Client: The target is an endonuclease from Bacteroidaceae, possibly one domain of it.

Target sequence: MSSEIWKPIKGYEGLYEVSSLGRIKSMPKKFIRNGAVTHFEEKILTPSDSHGYRSVVLTKNGIHKTHSVHRLVALAFIQNPNNYTQINHKDENKSNNRVENLEWCTHSYNMNYGTLQERKGKANGVPVYQYTKSGDFVKKYPSLKSAAVSNGFQSSPIQNCCCGRSKTSYGFIWKY

Starting minibinder: EEIGMYDEASWKKIAKILLEKYNPKTEDEIIEAMAKVLRENFGMKNVDEFNILMYVYDSLPYVLKAYEELKAQ

The predicted pose of the binder on its target:
């Protein structure tokens, strides 16, 4: 589905637009000097990398400023009623600035995001389901730690099975 | 929103580098030298030609004013 949607960048109306796919477009511009006209046609900008983030330089009235692409996308497309100051990349890929991959967040949330996703797959109350090799349900455990302790097993082989790195562990199939 | 800066001090800095390093005599020479200054001194080494020239043309009136003021000193 979904066509790419373009919106003006605040403060650069008529000069630059940002898209829902994380692209930046320079709108047509003319510069007149001593009666001569220099024309720049519409163009999709190629972002640079700045500290792992995509960035562009935008110009207006002789001022050249660097902007983070993910911030331009979020400011244009994502409501921020709580006035959060940071933006998280949901897939942890800083090059993926599609609007659906971005969310406004607190500094603490952003710093802990990777750890939070990892902990959801461990002993933090994510259930673990045990099956025989033939697929028959055996038991549900309230956490990875519980599954390991209850059986006298180590957590890592069970976790490998739940994550798809192993097909079986300790003679069973384990799933989240 | 805006992370970088480029202001009147920057126009004067560009003009100073133009005078000290390139000493261009014509507007065309100033335009060419400004592109080099932006690439070498303002972190735009890898910016493509389309964008460098647009940045030059956008700032040209301000840099020219600063450049002529420096030459008059």

Consultant: Every structure here is modeled, and every binding outcome is a prediction rather than a measurement.

Client: What do the binder edits Leu38Tyr, Tyr57Trp and Asp58Gln do?

Consultant: Predicted affinity falls, so the starting design remains the reference, our best so far. Tyr38 gains a hydrogen bond to target His64, and Trp57 keeps the tyrosine's partners. Gln58 still bonds to target Thr59 but loses the aspartate's hydrogen bonds to the Asn61 and Gly62 backbone, which may contribute.

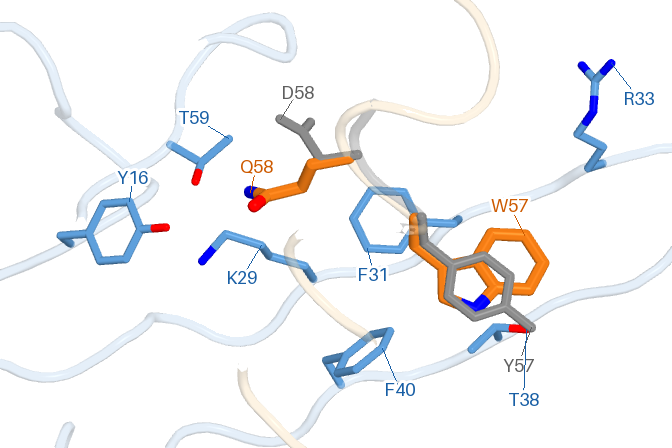
Asp58Gln and Tyr57Trp, with old side chains gray, new ones orange, and target residues including Phe31, Phe40 and Thr59 blue. In every panel, a dashed line is a polar contact in that particular model; only those that persist from model to model count as bonds in the text.

Client: What about Trp11Met with Leu53His?

Consultant: Predicted binding is much weaker, with no reliable placement of the binder. In the reference, Trp11 hydrogen-bonds to the backbone of target Gly62, and Leu53 rests against target Phe40. Disturbing either could matter.

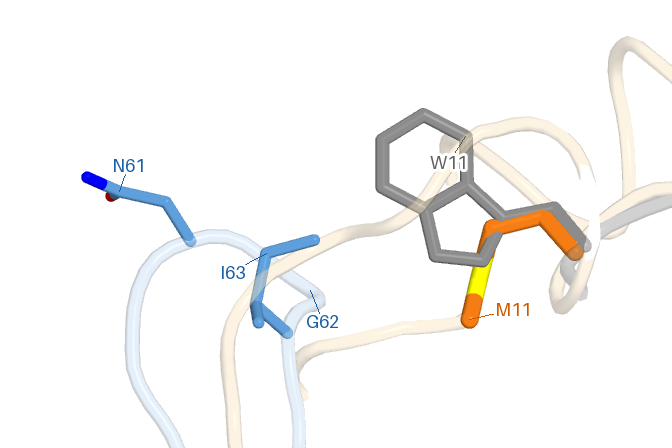
Trp11Met beside target Asn61, Gly62 and Ile63.

Client: And Ile3Leu with Leu60Phe?

Consultant: This design is predicted to bind better and becomes the reference. Leu3 shifts its packing from target Thr66 to Val57, while its backbone bonds to Thr66. Leu60 had no steady partner, whereas Phe60 lies against target Arg33, whose flat charged group suits an aromatic ring. Binder Asp28 and Ile31 also engage Arg33. Either edit could be responsible.

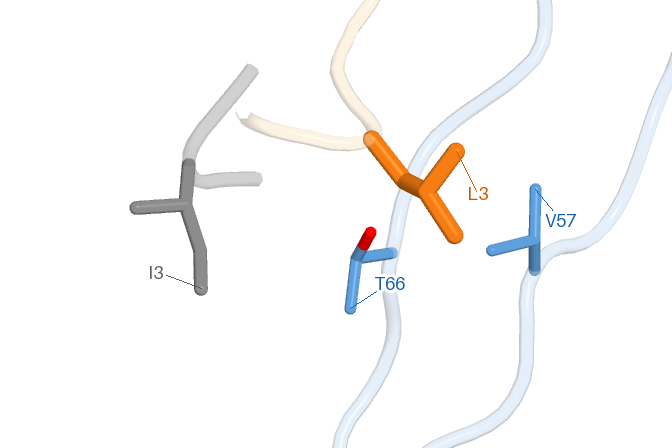
Ile3Leu with target Val57 and Thr66.

Client: How do Phe50Asp, Met54His and Tyr57Glu fare?

Consultant: They are computed to be highly unfavorable, leaving no dependable complex. All three original residues, on the binder's third helix, touch target Phe40, and two also touch Phe31. Polar or charged replacements probably cover those rings poorly.

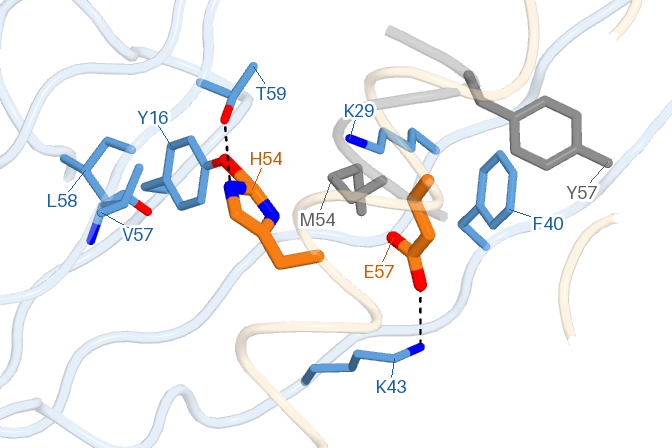
Met54His and Tyr57Glu with target Tyr16, Lys29 and Phe40.

Client: What if Tyr57Glu comes with Ser59Tyr?

Consultant: Predicted affinity falls sharply, and the binder's position is uncertain. Glutamate removes a ring that covered target Phe31, Thr38 and Phe40, while tyrosine may crowd target Gly62, where the small serine fitted.

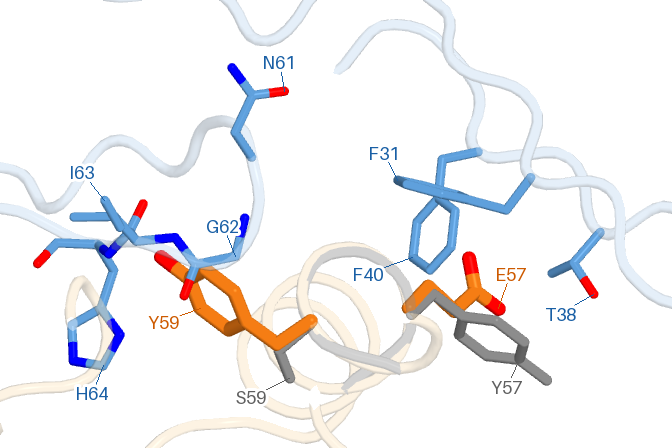
Tyr57Glu and Ser59Tyr near target Phe31, Phe40 and Gly62.

Client: How about Asp58Glu and Phe60Ile?

Consultant: That design is a far poorer predicted binder. Glu58 keeps the backbone bonds to target Asn61 and Gly62 and adds a salt bridge to Lys29. Ile60 still touches target Arg33, but binder Asp28 and Ile31 let go of it. The cost may lie in that thinner cluster or in glutamate's extra length.

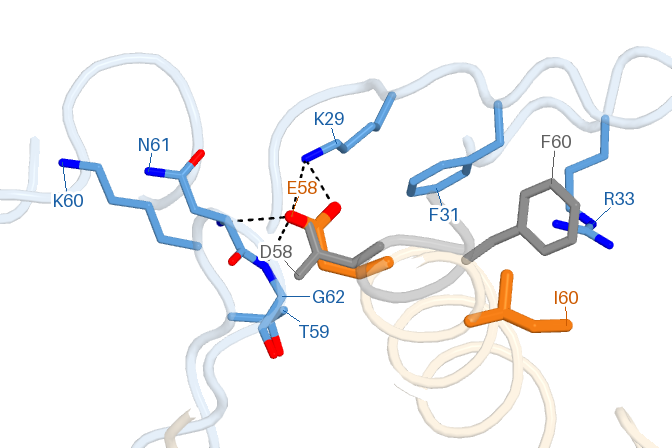
Asp58Glu and Phe60Ile with target Lys29, Arg33 and Asn61.

Client: And Tyr57Glu paired with Asp58Pro?

Consultant: The pair is predicted to bind much worse, with no trustworthy arrangement. The ring at 57 is gone, and proline cannot reproduce aspartate's bonds to the target loop. It may also distort the third helix.

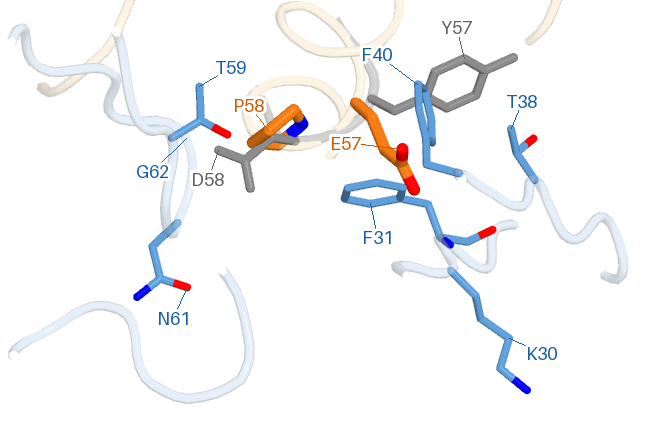
Tyr57Glu and Asp58Pro near target Phe31, Phe40 and Asn61.

Client: What happens with Glu27Gly and Phe50Val?

Consultant: Predicted binding is far weaker, and no clear pose emerges. Glu27, in the second helix, had a salt bridge to target Arg33 and a hydrogen bond to Asn34. Glycine offers neither and may loosen the helix. Phe50 touched target Ser26, Phe40 and Lys43, so its replacement could also contribute.

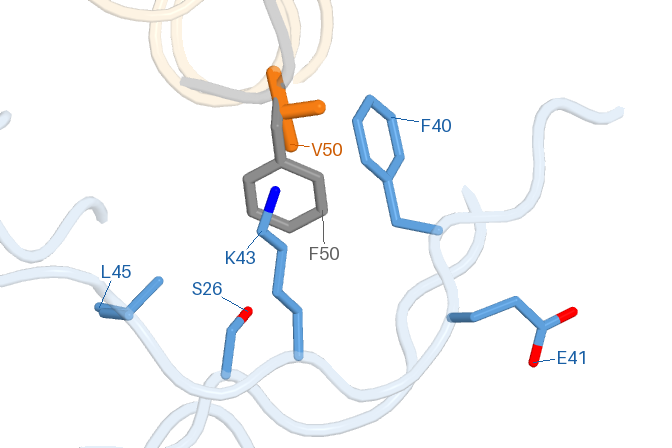
Phe50Val beside target Ser26, Phe40 and Lys43.

Client: What about Tyr6Thr, Met54Glu and Asp58Gln?

Consultant: Predicted affinity falls steeply. Thr6 loses the tyrosine's contact with target His64, while Gln58 keeps the loop backbone bonds here. Glu54 hydrogen-bonds to target Tyr16 and Ser26 and pairs with Lys29, but leaves Phe31. Those polar gains may not repay the cost of stripping water from a charge.

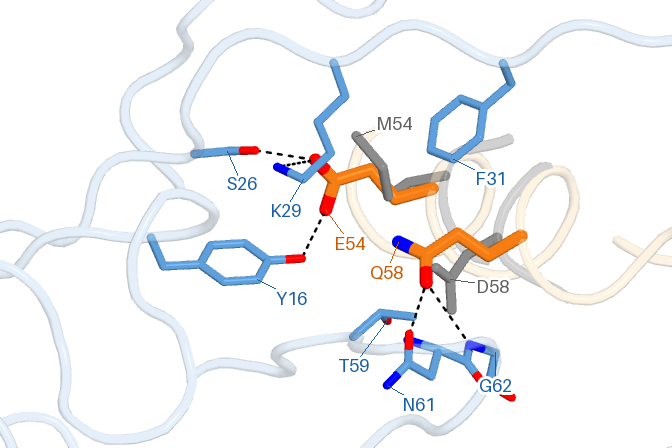
Asp58Gln and Met54Glu among target Tyr16, Ser26, Lys29 and Thr59.

Client: And Glu8Pro, Ala9Glu and Met54Leu?

Consultant: Predicted affinity rises, making this the reference. Leu54 keeps methionine's contacts with target Lys29, Phe31 and Phe40 and adds Thr59. In the first helix, Pro8 only grazes target Ile63 and Glu9 has no steady partner. A snug hydrophobic fit at 54 is a plausible reason, though that edit is not isolated.

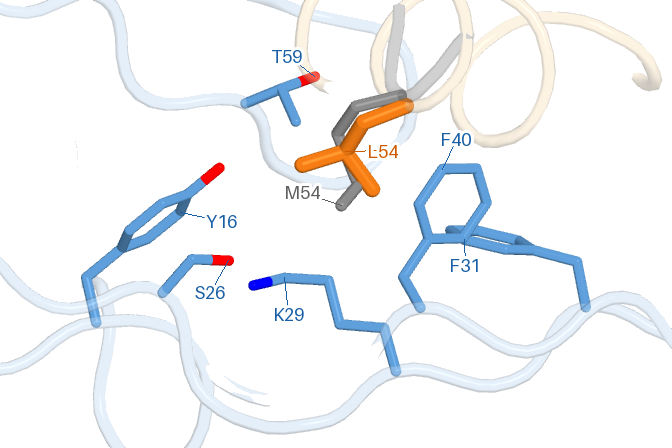
Met54Leu among target Lys29, Phe31, Phe40 and Thr59.

Client: What comes of Asp7Ala, Leu53Val and Tyr57Arg?

Consultant: They are computed to be strongly unfavorable, and the complex cannot be modeled with confidence. Asp7 only brushed target Ile63, but Leu53 and Tyr57 both covered target Phe40. A shorter side chain and a charged one probably serve that surface poorly.

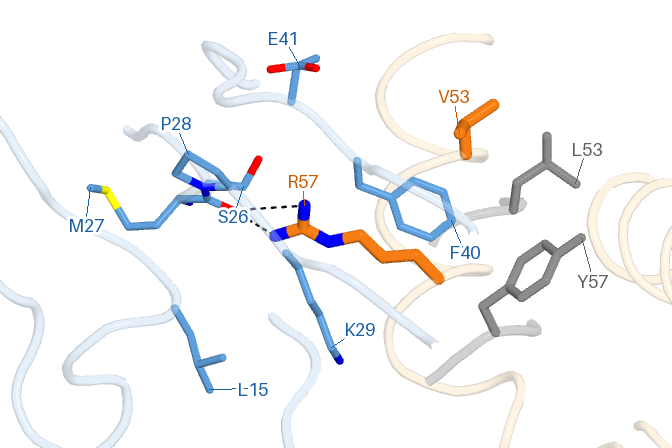
Tyr57Arg and Leu53Val with target Lys29, Phe40 and Glu41.

Client: How does Tyr6His with Tyr55Ile do?

Consultant: It is a better predicted binder, and both edits join the reference. His6 has no steady contact where tyrosine had only faint ones. Ile55 keeps target Val57 and Thr59 and adds His64, while binder Asn51 gains a bond to the Val57 backbone. Binder Phe50 and Leu54 reach target Leu45 and Tyr16, respectively, suggesting that the smaller isoleucine lets the helix settle against the strands.

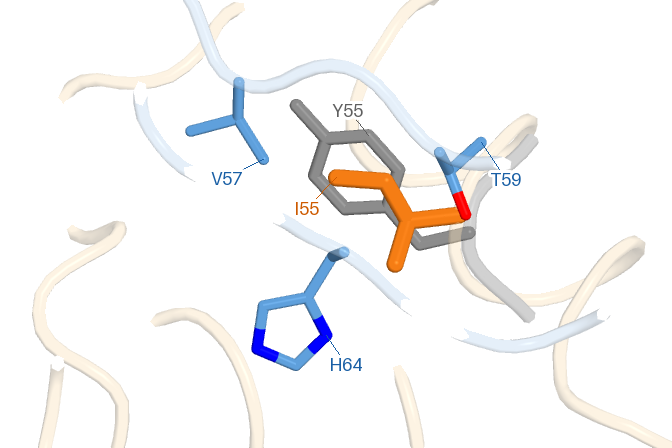
Tyr55Ile with target Val57, Thr59 and His64.

Client: What about Asp48Leu and Leu54Tyr?

Consultant: This design is predicted to bind far worse. Loop position 48 only skims target Thr46 either way. Tyr54 trades target Tyr16 for Thr59, and the contacts just gained by binder Phe50 and Asn51 disappear. The ring may be too bulky there.

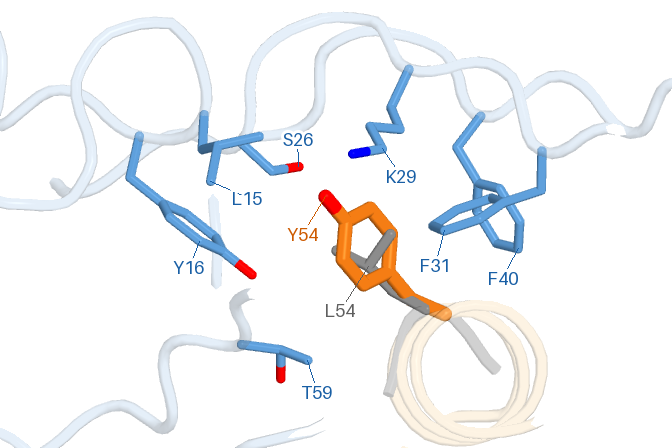
Leu54Tyr among target Tyr16, Phe31, Phe40 and Thr59.

Client: And Trp11Met with Met44Asn?

Consultant: Predicted binding is weaker. Methionine's side chain cannot donate tryptophan's hydrogen bond to target Gly62, and Asn44 gives up the packing against target His64. New contacts between binder Met5 and His64 apparently do not compensate.

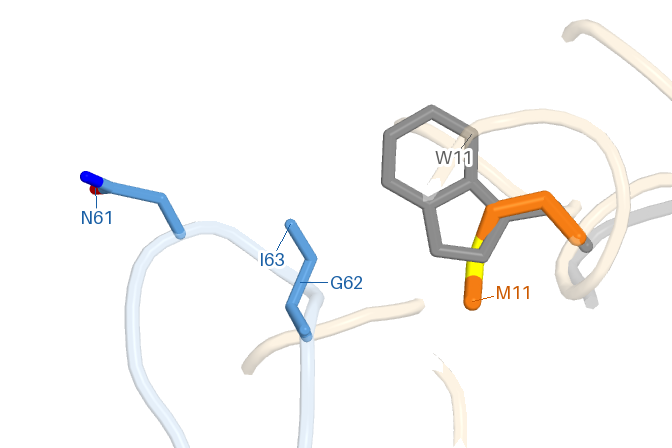
Trp11Met near target Asn61, Gly62 and Ile63.

Client: What do Trp11Asn and Leu54Ile do?

Consultant: Predicted affinity is about unchanged, so the reference stays. Asn11 loses tryptophan's packing but keeps the bond to target Gly62, suggesting that a donor matters more than a large ring. Ile54 loses target Tyr16 but holds Lys29, Phe31 and Phe40.

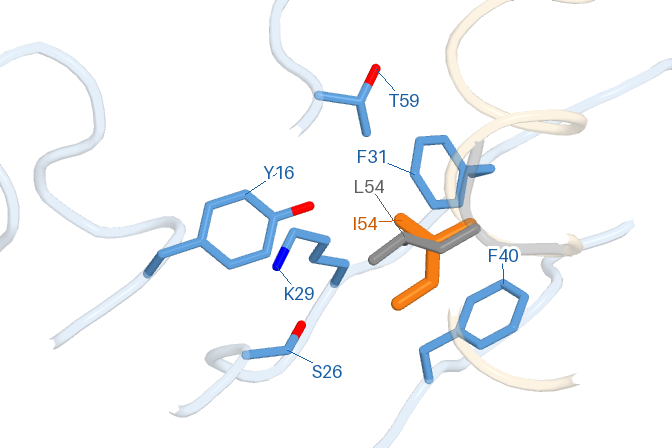
Leu54Ile with target Tyr16, Lys29, Phe31 and Phe40.

Client: And Phe50Gly with Leu54Val?

Consultant: Predicted binding stays roughly level, and neither edit is kept. Gly50 hardly reaches target Phe40 and Lys43, while Val54 retains target Lys29 and Phe40 but loses Tyr16 and Phe31. The contacts do not explain this tolerance. It does suggest that losing Phe50's ring was not the main problem in earlier designs.

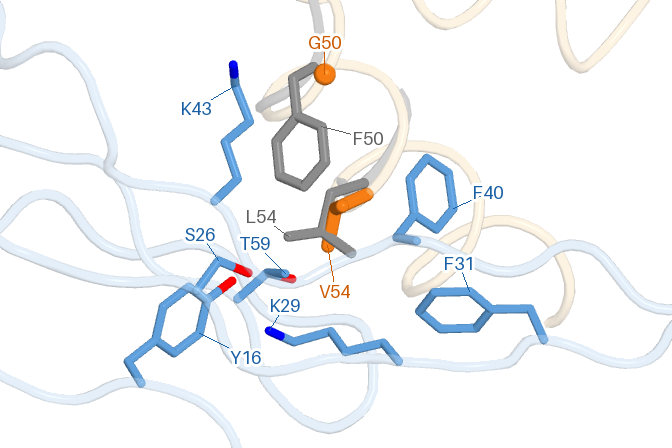
Leu54Val and Phe50Gly near target Lys29, Phe40 and Lys43.

Client: Which design comes out best overall?

Consultant: The one carrying Ile3Leu, Tyr6His, Glu8Pro, Ala9Glu, Met54Leu, Tyr55Ile and Leu60Phe. It is predicted to bind far better than the start, with a confidently modeled interface.

Final sequence: EELGMHDPESWKKIAKILLEKYNPKTEDEIIEAMAKVLRENFGMKNVDEFNILLIVYDSFPYVLKAYEELKAQ

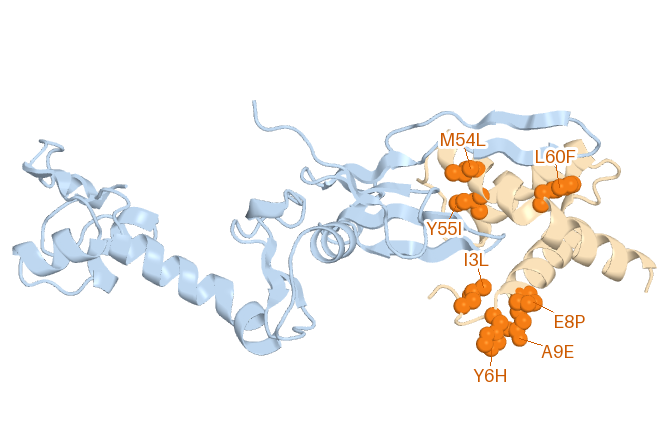
The whole final complex, with the target pale blue, the binder pale orange and side chains that differ from the start as orange spheres.

Client: What does this target want from a binder?

Consultant: The predictions favor a helix laying hydrophobic side chains across target Phe31, Phe40 and Val57. On the binder, that means leucine at 53, a compact aliphatic residue at 54, isoleucine at 55 and tyrosine at 57. They also favor Asp58 and a hydrogen-bond donor at 11 to hold the target backbone around Gly62, with Glu27, Asp28, Ile31 and Phe60 surrounding target Arg33.

They argue against charge or large rings at binder position 54, charge at 57, and replacing Asp58, whereas the ring at 50 appears dispensable. Since every design combines edits, each of these preferences is an inference.